# Antibody Fv variants against a PadR N-terminal domain-containing protein

The target is the transcription regulator PadR N-terminal domain-containing protein from Lactobacillaceae; the binder is an antibody Fv.

Target sequence: MNNSQLLKGILEGCVLFVISDGEIYGYELVQKLNKLGFTDLIGGTVYPLLQKLEKRGDLSSQRKPSSEGPSRKYYSLTTQGRKQMTEFADQWQSLELVVNQIISRKGEQDD

Starting design: VH: QVQLQQSGPDVVRPGVSVKISCKGSGYDFTEASIHWVKQSHAKSLEWIGVILGKNGAKKYNQKFKGKAAITVDKSSSTAYLELARLTSEDSAIYYCASRLSSPLKEYWGQGTSVTVSS VL: DIVLTQSPATLSVTPGDSVSLSCRASQTVSFRLHWYQQKSHESPRLLIKYASTLVSGIPSRFSGSGSGTDFTLSINSVETEDFGMYFCQQSLSYPFTFGAGTKLELK

Predicted structure:
Amino acid sequence: MNNSQLLKGILEGCVLFVISDGEIYGYELVQKLNKLGFTDLIGGTVYPLLQKLEKRGDLSSQRKPSSEGPSRKYYSLTTQGRKQMTEFADQWQSLELVVNQIISRKGEQDD
Amino acid sequence: QVQLQQSGPDVVRPGVSVKISCKGSGYDFTEASIHWVKQSHAKSLEWIGVILGKNGAKKYNQKFKGKAAITVDKSSSTAYLELARLTSEDSAIYYCASRLSSPLKEYWGQGTSVTVSS
Amino acid sequence: DIVLTQSPATLSVTPGDSVSLSCRASQTVSFRLHWYQQKSHESPRLLIKYASTLVSGIPSRFSGSGSGTDFTLSINSVETEDFGMYFCQQSLSYPFTFGAGTKLELK
Repeated sequence: MNNSQLLKGILEGCVLFVISDGEIYGYELVQKLNKLGFTDLIGGTVYPLLQKLEKRGDLSSQRKPSSEGPSRKYYSLTTQGRKQMTEFADQWQSLELVVNQIISRKGEQDD
Repeated sequence: QVQLQQSGPDVVRPGVSVKISCKGSGYDFTEASIHWVKQSHAKSLEWIGVILGKNGAKKYNQKFKGKAAITVDKSSSTAYLELARLTSEDSAIYYCASRLSSPLKEYWGQGTSVTVSS
Repeated sequence: DIVLTQSPATLSVTPGDSVSLSCRASQTVSFRLHWYQQKSHESPRLLIKYASTLVSGIPSRFSGSGSGTDFTLSINSVETEDFGMYFCQQSLSYPFTFGAGTKLELK
């Protein structure tokens, strides 16, 4: 099992956080996620996720002209997306406490 | 109605321990994180730690390790803060605050005054 | 620990004035900065969550802005019930920390 499969359940939240820095197009998002530590992540995983988040109402998009090539689909957060982003961060902090407590347990003998 | 009811004020001698209760009602205690905050004076709010209502997973501010012990009793929807070996520096108002996170809502207890008199 | 520095320490105003309170973090807290009001002999009251989201039931004259390290609480046309202490609090990194507060008082 690779690291990206372990993190698939949280990837939506991470994407929302990266997009919250400013509007971004899909290729740039993949590169940024790779630099942030998702080194195995590819467009085949990210692009369907962006479509899902847009359909759900967390993202909006707009095509913009590019001075260096064809027009690009830029994504930005909606009000709903910002709400989902902040709820994810709170849920992660709570989950982190539980996971760290489980990992730090020694001697799994039950009484 | 959501309510966090804290135990009443304590006036104690140095060296003893106190245990402050914080009983939640009107919401699902198991979905909350319970935070404890110390206020020594008007400009001093200090976070003591957090405990999850569901399972008792907790995190302390390092400053309060050895001084504070945070626990929950899920069956009574009550969180506890125990303060050990009290000194005058422990005299303060202690608050519990309950935080729910979908949607984010936050409720505060009324505070519990602890006075350590010599 | 992340230090939150609030300024000014005291702000003396007349009702109807518009004011801004500053909170500066020693390192980034992203959007995880919250504003509380505390009146004399009361518990803290959450006003603004996540830098800019107004809590339900809080008057619209309150607003928050900023991200990262620099945050502002604004009160448009202060009312007499607004006098009291205002604290910022970060929830990005343990231990969570509060600023020392700004006292808003009648001039």

Every structure here, and every gain, loss or tie in binding, is a computed estimate and not a measurement. Residues are numbered sequentially along each chain as shown.

## Heavy-chain Ser102Phe / light-chain Phe96Leu

This variant changes Ser102 in CDR-H3 to Phe and Phe96 in CDR-L3 to Leu. It comes out behind the starting design in the prediction. Heavy-chain Ser102 makes only slight contact with target Glu87 and Gln91, and Phe102 covers both more fully. Light-chain Phe96 rests against target Gln93, but Leu96 has no lasting contact with the target. Heavy-chain Leu52 also loses its contact with target Ser94. The smaller, non-aromatic Leu96 may be part of the cost, but the two mutations come together and neither can be blamed alone. The starting design remains the incumbent.

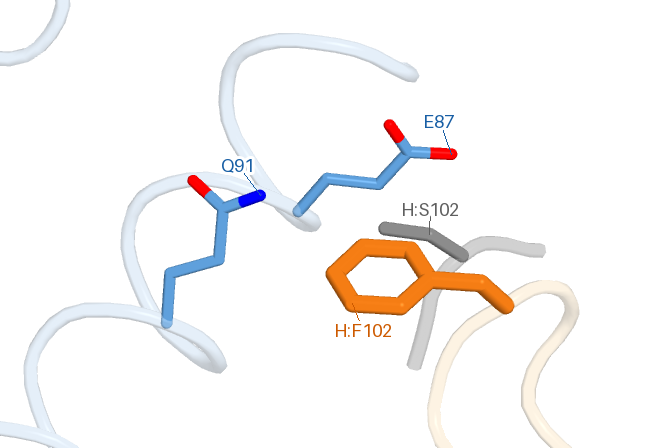
Close-up of heavy-chain Ser102Phe beside target Glu87 and Gln91, with the old side chain in gray, the new one in orange and the target's residues in blue. Each close-up shows one of several predicted models, with close polar atoms joined by dashes; only those that persist from model to model count as bonds in the text.

## Heavy-chain Ala57Arg

Here Ala57, in CDR-H2, becomes Arg. Predicted binding is far weaker. In the incumbent, the small Ala57 side chain sits against target Leu97 and Val98, two hydrophobic residues. The model cannot place Arg57 reliably, so its new contacts are unknown. A long, charged side chain is probably a poor replacement for a small one beside a greasy surface. The incumbent keeps Ala57.

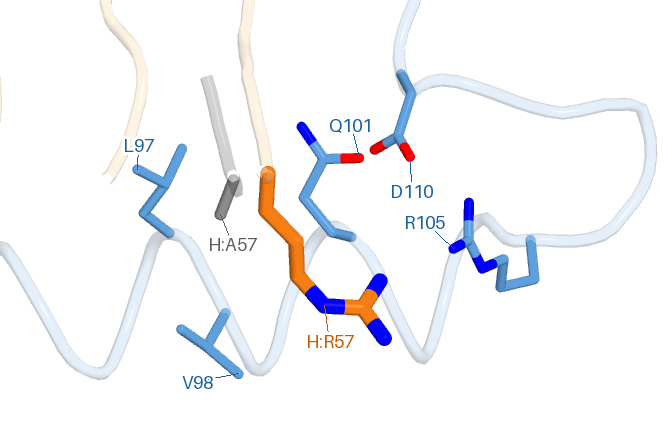
Close-up of heavy-chain Ala57Arg, with target Leu97, Val98, Gln101, Arg105 and Asp110 drawn.

## Heavy-chain Ser101Arg

The mutation replaces Ser101 in CDR-H3 with Arg. The prediction calls it level with the incumbent. Ser101 touches target Asp90, and so does Arg101. Opposite charges might be expected to help here, yet the model shows contact without a salt bridge, which may be why the added charge brings no predicted benefit. With no gain to carry forward, Ser101 stays.

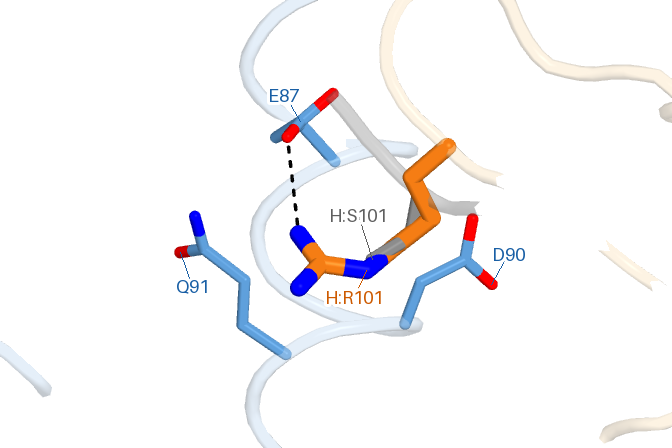
Close-up of heavy-chain Ser101Arg, with target Glu87, Asp90 and Gln91 drawn.

## Heavy-chain Ser102Asp

Ser102 in CDR-H3 is changed again, this time alone and to Asp. The variant is predicted to weaken binding. The slight contact that Ser102 has with target Glu87 and Gln91 disappears, and Asp102 settles against nothing on the target. Placing a negative charge near the negatively charged Glu87 is a likely disadvantage. The incumbent is unchanged.

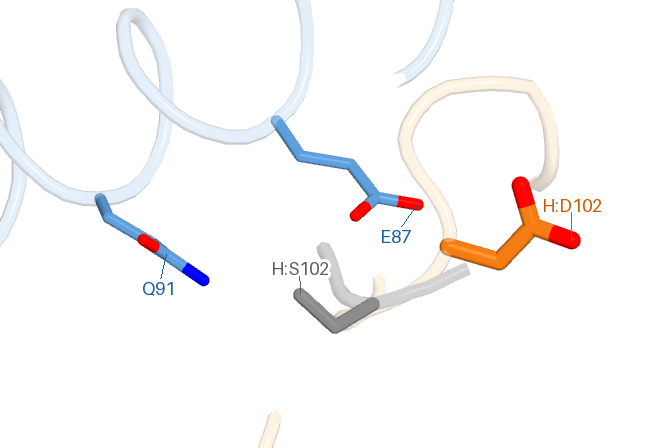
Close-up of heavy-chain Ser102Asp, with target Glu87 and Gln91 drawn.

## Light-chain Phe31Glu

In CDR-L1, Phe31 gives way to Glu. This variant comes out ahead in the prediction. Phe31 lies against target Met85, a hydrophobic pairing that looks reasonable. Glu31 gives up that contact and forms a salt bridge with target Arg82 instead. The likely reason for the gain is charge: a negative side chain can pair with Arg82, which Phe cannot do. Phe31Glu is carried forward, and the design containing it is the new incumbent.

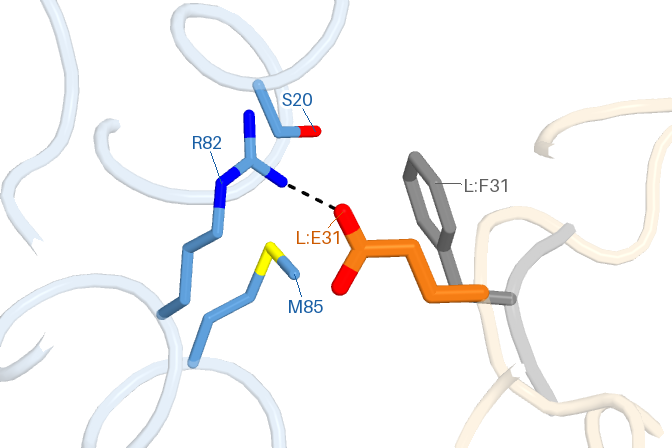
Close-up of light-chain Phe31Glu, with target Ser20, Arg82 and Met85 drawn.

## Heavy-chain Leu52Ala / heavy-chain Gly56Ser

Two CDR-H2 residues change together: Leu52 to Ala and Gly56 to Ser. Predicted binding is weaker than the incumbent's. Leu52 sits against target Leu97, while Ala52 is left without a stable contact. Heavy-chain Val50 picks up a contact with Leu97, but this does not rescue the variant. At position 56, Ser touches target Gln101 as lightly as Gly does. The contacts point to the shortened side chain at 52, although this pair alone cannot prove it. Neither mutation is kept.

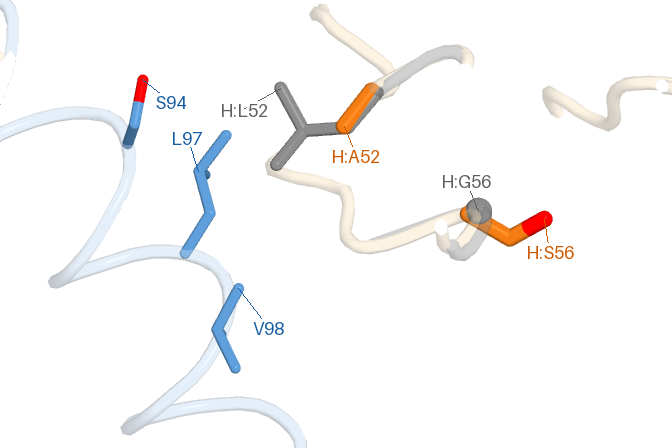
Close-up of heavy-chain Leu52Ala and Gly56Ser, with target Ser94, Leu97 and Val98 drawn.

## Light-chain Arg32Asn

Arg32 in CDR-L1 becomes Asn. The variant falls far behind in the prediction. Arg32 does several jobs at once: it forms a salt bridge with target Asp90, hydrogen-bonds to the side chain of Gln93 and to the backbone of Thr86, and lies against Ala89. Asn32 has only light contact with target Phe17, Thr86, Ala89 and Asp90. Asn is polar but shorter and uncharged, so it cannot replace the salt bridge. Arg32 stays in the incumbent.

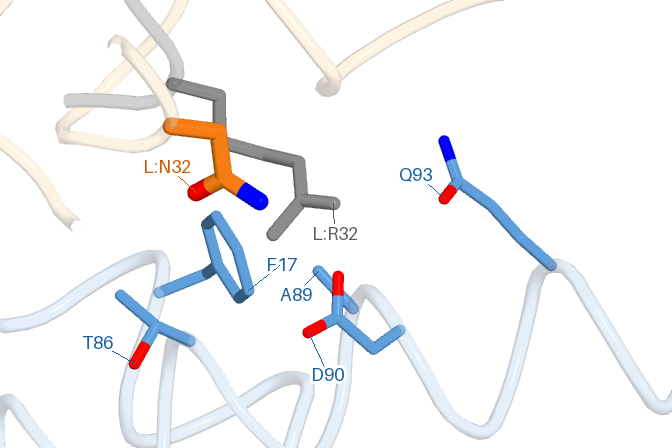
Close-up of light-chain Arg32Asn, with target Phe17, Thr86, Ala89, Asp90 and Gln93 drawn.

## Heavy-chain Ala57Asp / heavy-chain Ser101Asn

This variant joins Ala57Asp in CDR-H2 to Ser101Asn in CDR-H3. Together they are predicted to weaken binding by a large margin. Asp57 still touches target Leu97, but trades Val98 for Gln101. Asn101 keeps the contact with target Asp90 that Ser101 has. Since the contact at 101 is preserved, the charged Asp beside hydrophobic Leu97 is the more likely problem, though the pair does not separate the two effects. Both positions return to their incumbent residues.

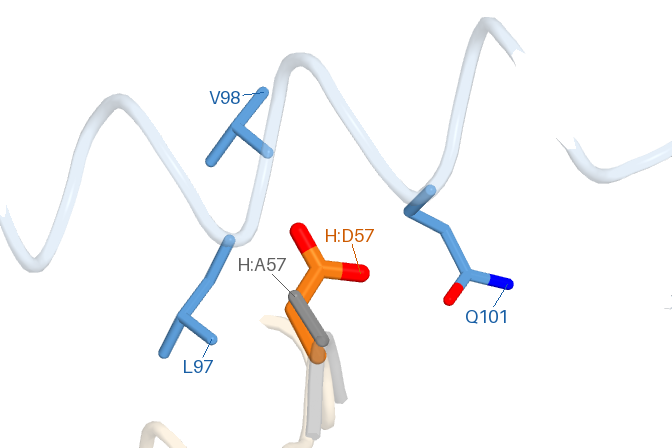
Close-up of heavy-chain Ala57Asp, with target Leu97, Val98 and Gln101 drawn.

## Heavy-chain Leu52Val

Leu52 in CDR-H2 is shortened slightly, to Val. The variant comes out behind. Leu52 is in firm contact with target Leu97, whereas Val52 only grazes it. Val is still hydrophobic, so the modelled loss probably reflects its smaller size. The incumbent retains Leu52.

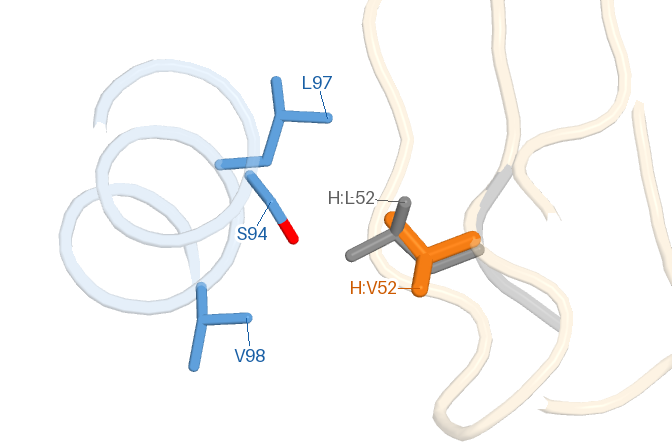
Close-up of heavy-chain Leu52Val, with target Ser94, Leu97 and Val98 drawn.

## Heavy-chain Ala57Leu

Ala57 in CDR-H2 is replaced by Leu, a larger side chain that is also hydrophobic. Predicted binding is far weaker. On contacts alone this is surprising, because Leu57 keeps target Leu97 and Val98 and adds Gln101. The visible cost is elsewhere: light-chain Tyr94 loses its contact with target Leu97. One reading is that position 57 has little room for extra bulk, even when the chemistry matches, but the contacts do not fully explain so large a drop. Ala57 stays.

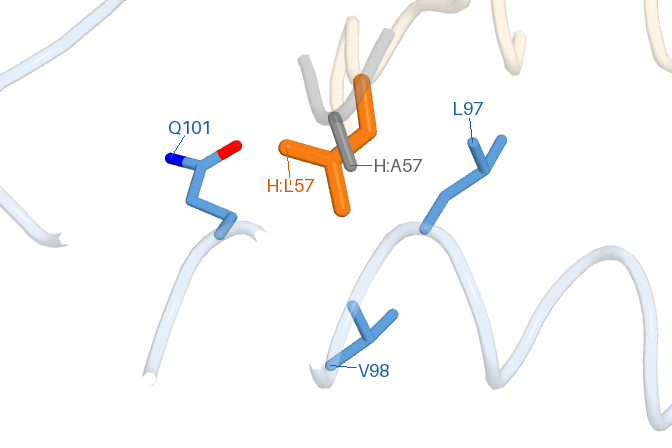
Close-up of heavy-chain Ala57Leu, with target Leu97, Val98 and Gln101 drawn.

## Light-chain Tyr50Trp

Tyr50, in CDR-L2, becomes Trp. The variant is predicted to bind much more weakly than the incumbent. Tyr50 rests against target Thr86 and hydrogen-bonds to target Asp90. Trp50 reaches more of the surface, touching Phe17, Thr86 and Ala89, but the hydrogen bond to Asp90 is gone. Extra aromatic contact apparently does not make up for that lost polar partner. The incumbent keeps Tyr50.

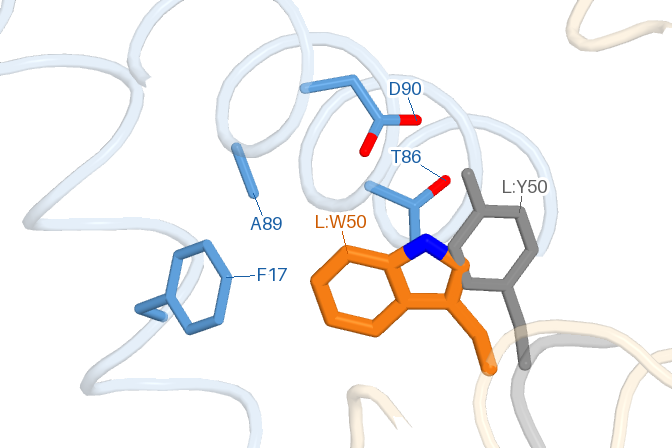
Close-up of light-chain Tyr50Trp, with target Phe17, Thr86, Ala89 and Asp90 drawn.

## Heavy-chain Ser101Asn / light-chain Tyr94Trp

Ser101Asn in CDR-H3 is now paired with Tyr94Trp in CDR-L3. The prediction puts this variant ahead of the incumbent. Asn101 touches target Asp90, as Ser101 does. Tyr94 meets target Leu97; Trp94 keeps that contact, adds Gln93 and gains a hydrogen bond to Glu96. The larger aromatic side chain plausibly contributes, since the new contacts are all at position 94, but the credit belongs to the pair. Both mutations are carried forward, alongside light-chain Glu31, in the new incumbent.

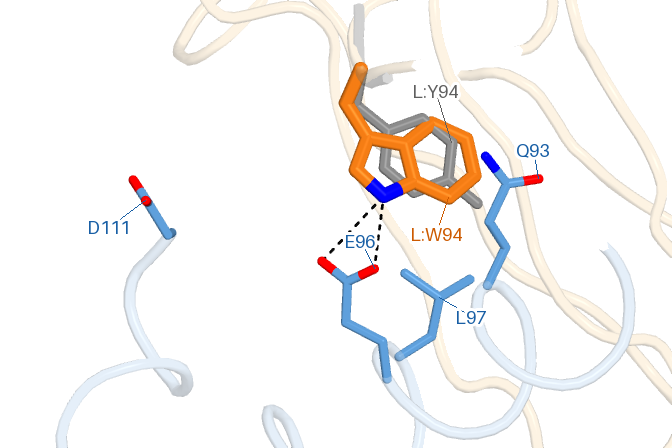
Close-up of light-chain Tyr94Trp, with target Gln93, Glu96, Leu97 and Asp111 drawn.

## Light-chain Glu31Lys

The Glu now at position 31 in CDR-L1 is switched to Lys, reversing its charge. Predicted binding is weaker. Glu31 touches target Arg82 and forms a salt bridge with it; Lys31 has no stable target contact. Two positive side chains should repel each other, which fits the loss. Elsewhere, heavy-chain Lys65 gains a hydrogen bond to the backbone of target Asp110, but the variant still trails. Glu31 remains.

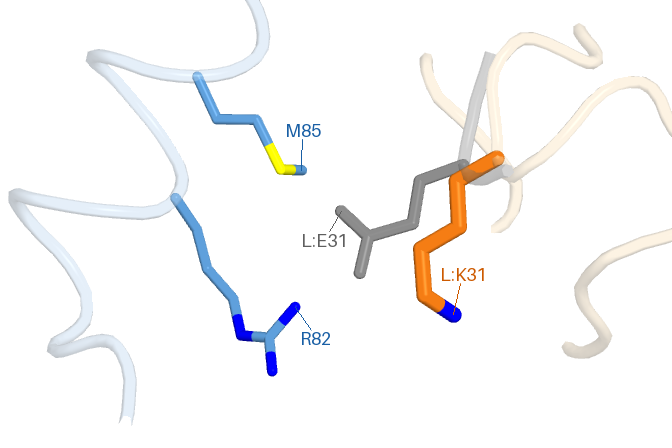
Close-up of light-chain Glu31Lys, with target Arg82 and Met85 drawn.

## Heavy-chain Leu52Gly / light-chain Ser93Arg

Leu52 in CDR-H2 becomes Gly, and Ser93 in CDR-L3 becomes Arg. This variant comes out behind in the prediction. Gly52 has no side chain with which to hold target Leu97, so the contact made by Leu52 vanishes. Arg93 touches target Gln93 only lightly, much like the Ser it replaces. The loss at 52 is the clearer explanation, but the mutations are not tested apart here. The incumbent stands.

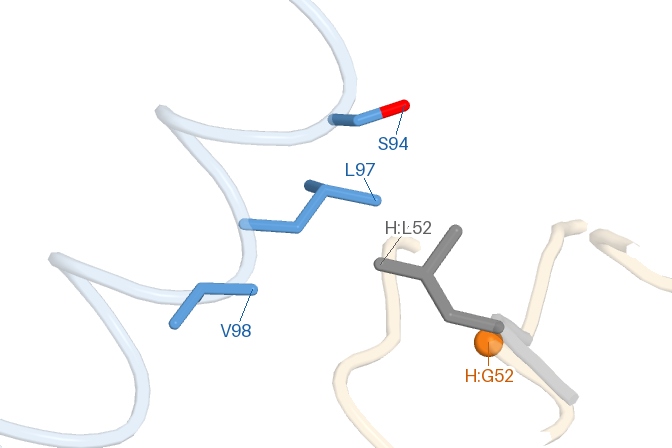
Close-up of heavy-chain Leu52Gly, with target Ser94, Leu97 and Val98 drawn.

## Light-chain Arg32Tyr

Arg32 in CDR-L1 is replaced by Tyr, trading charge for an aromatic ring. Predicted binding is far weaker. Tyr32 keeps contact with target Ala89 and adds Phe17, but the salt bridge with Asp90 and the hydrogen bonds to Gln93 and the Thr86 backbone all go. The lost positive charge is a likely reason, as Tyr cannot pair with Asp90 in the same way. Arg32 is retained.

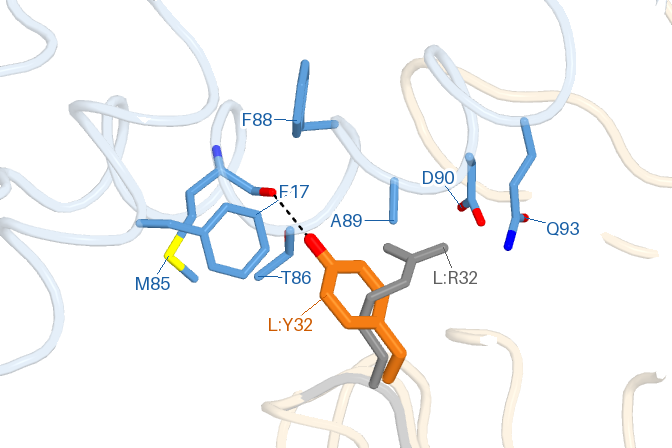
Close-up of light-chain Arg32Tyr, with target Phe17, Met85, Thr86, Phe88, Ala89, Asp90 and Gln93 drawn.

## Heavy-chain Gly56Ala

Gly56 in CDR-H2 takes on the smallest possible side chain change, to Ala. The outcome is a tie with the incumbent. Both residues have only slight contact with target Gln101, so little at the interface changes and a neutral prediction is unsurprising. Gly56 stays in place.

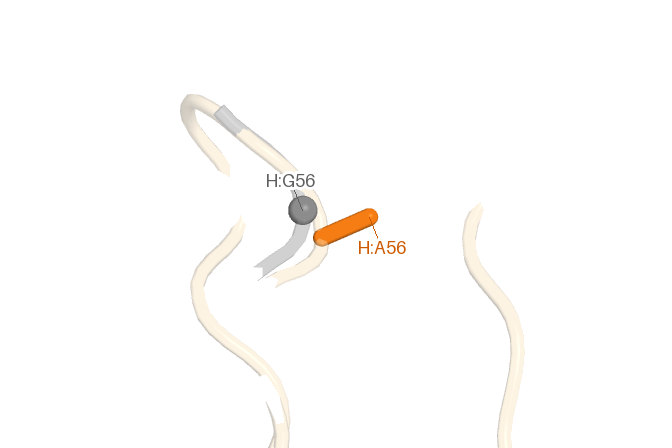
Close-up of heavy-chain Gly56Ala, where no target residue is close enough to be drawn.

## Light-chain Trp94Leu

At position 94 in CDR-L3, the incumbent's Trp is changed to Leu. The variant is predicted to weaken binding. Trp94 contacts target Gln93 and Leu97 and hydrogen-bonds to Glu96; Leu94 retains only a light touch on Leu97. Leu is hydrophobic but smaller, and its side chain cannot form a hydrogen bond. This isolates a preference for Trp over Leu, not for Trp over the original Tyr. Trp94 is kept.

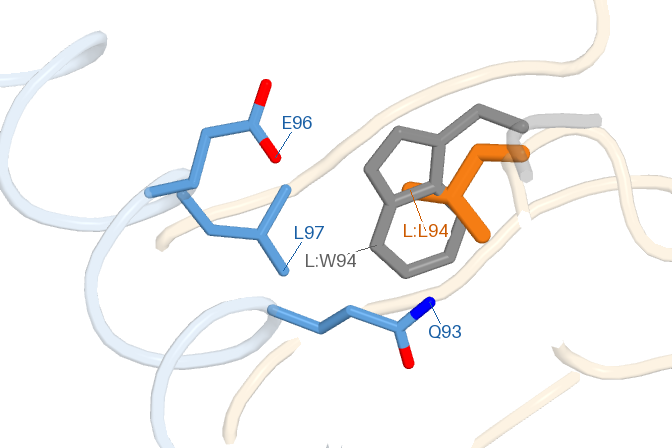
Close-up of light-chain Trp94Leu, with target Gln93, Glu96 and Leu97 drawn.

## Light-chain Arg32Trp

Arg32 in CDR-L1 is exchanged for Trp. The variant lands far behind the incumbent in the prediction. Trp32 makes broad contact with target Phe17, Met85, Thr86 and Ala89, and even has a hydrogen bond to Asp90. It lacks the positive charge needed for a salt bridge, however, and the hydrogen bonds to Gln93 and the Thr86 backbone are lost. Wider contact does not appear to compensate. The incumbent keeps Arg32.

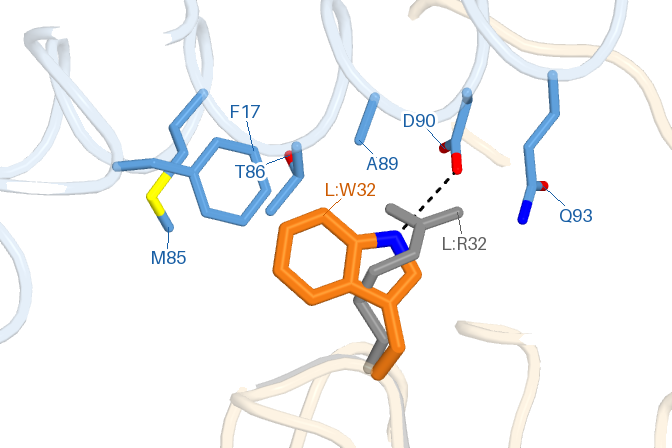
Close-up of light-chain Arg32Trp, with target Phe17, Met85, Thr86, Ala89, Asp90 and Gln93 drawn.

## The overall best design

The best design is the incumbent carrying light-chain Phe31Glu, heavy-chain Ser101Asn and light-chain Tyr94Trp. Its predicted binding is far stronger than that of the starting design, and confidence in the modelled interface is moderate.

Best design: VH: QVQLQQSGPDVVRPGVSVKISCKGSGYDFTEASIHWVKQSHAKSLEWIGVILGKNGAKKYNQKFKGKAAITVDKSSSTAYLELARLTSEDSAIYYCASRLNSPLKEYWGQGTSVTVSS VL: DIVLTQSPATLSVTPGDSVSLSCRASQTVSERLHWYQQKSHESPRLLIKYASTLVSGIPSRFSGSGSGTDFTLSINSVETEDFGMYFCQQSLSWPFTFGAGTKLELK

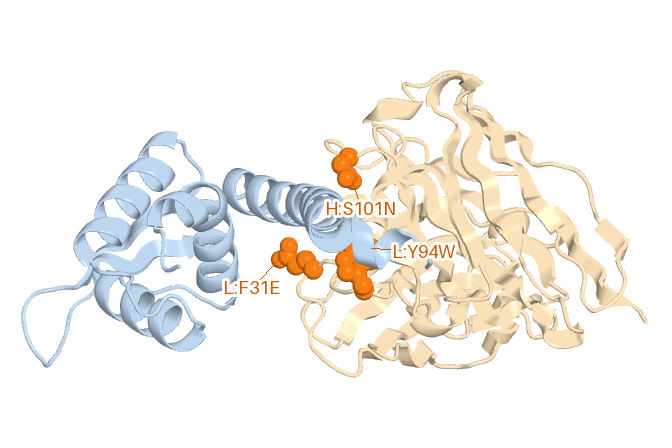
The whole final complex, with the target in pale blue, the binder in pale orange and the side chains that differ from the start shown as orange spheres.

## What this target wants from a binder

The predictions favor a binder that matches both the charged and the hydrophobic parts of a largely helical surface. Light-chain position 32 is the clearest anchor. It wants Arg, which pairs with target Asp90 and also reaches Gln93 and the Thr86 backbone; Asn, Tyr and Trp all cost a great deal. Nearby, light-chain position 50 favors Tyr, which combines contact with Thr86 and a hydrogen bond to Asp90. Trp is much worse there despite touching more residues.

Light-chain position 31 favors a negative side chain to meet target Arg82. Glu improves on Phe, and Lys loses ground. At light-chain position 94, a large aromatic residue that can also hydrogen-bond suits the patch around Gln93, Glu96 and Leu97. Trp beats Leu directly, but its advantage over Tyr is seen only alongside heavy-chain Ser101Asn.

On the heavy chain, position 52 wants the full length of Leu against target Leu97. Val is worse by itself, and Ala and Gly are worse in paired variants. Position 57 wants to stay small: Arg and Leu are each far worse, as is Asp in a pair. Position 101 is more forgiving beside Asp90, with Arg neutral and Asn's own effect unresolved. Position 56 accepts Ala without a predicted change. At position 102, Asp is best avoided near target Glu87, while the effect of Phe is uncertain because it was tested only with light-chain Phe96Leu.

Light-chain Ser91 and Leu92 also hydrogen-bond to target Gln93 through their own backbones, so the shape of that loop may matter as well as its side chains. The broader lesson is that more contact is not always better. The predictions favor keeping well-matched charges and hydrogen bonds, filling the surface around Leu97 with Leu52 and Trp94, and avoiding bulk or charge at heavy-chain position 57.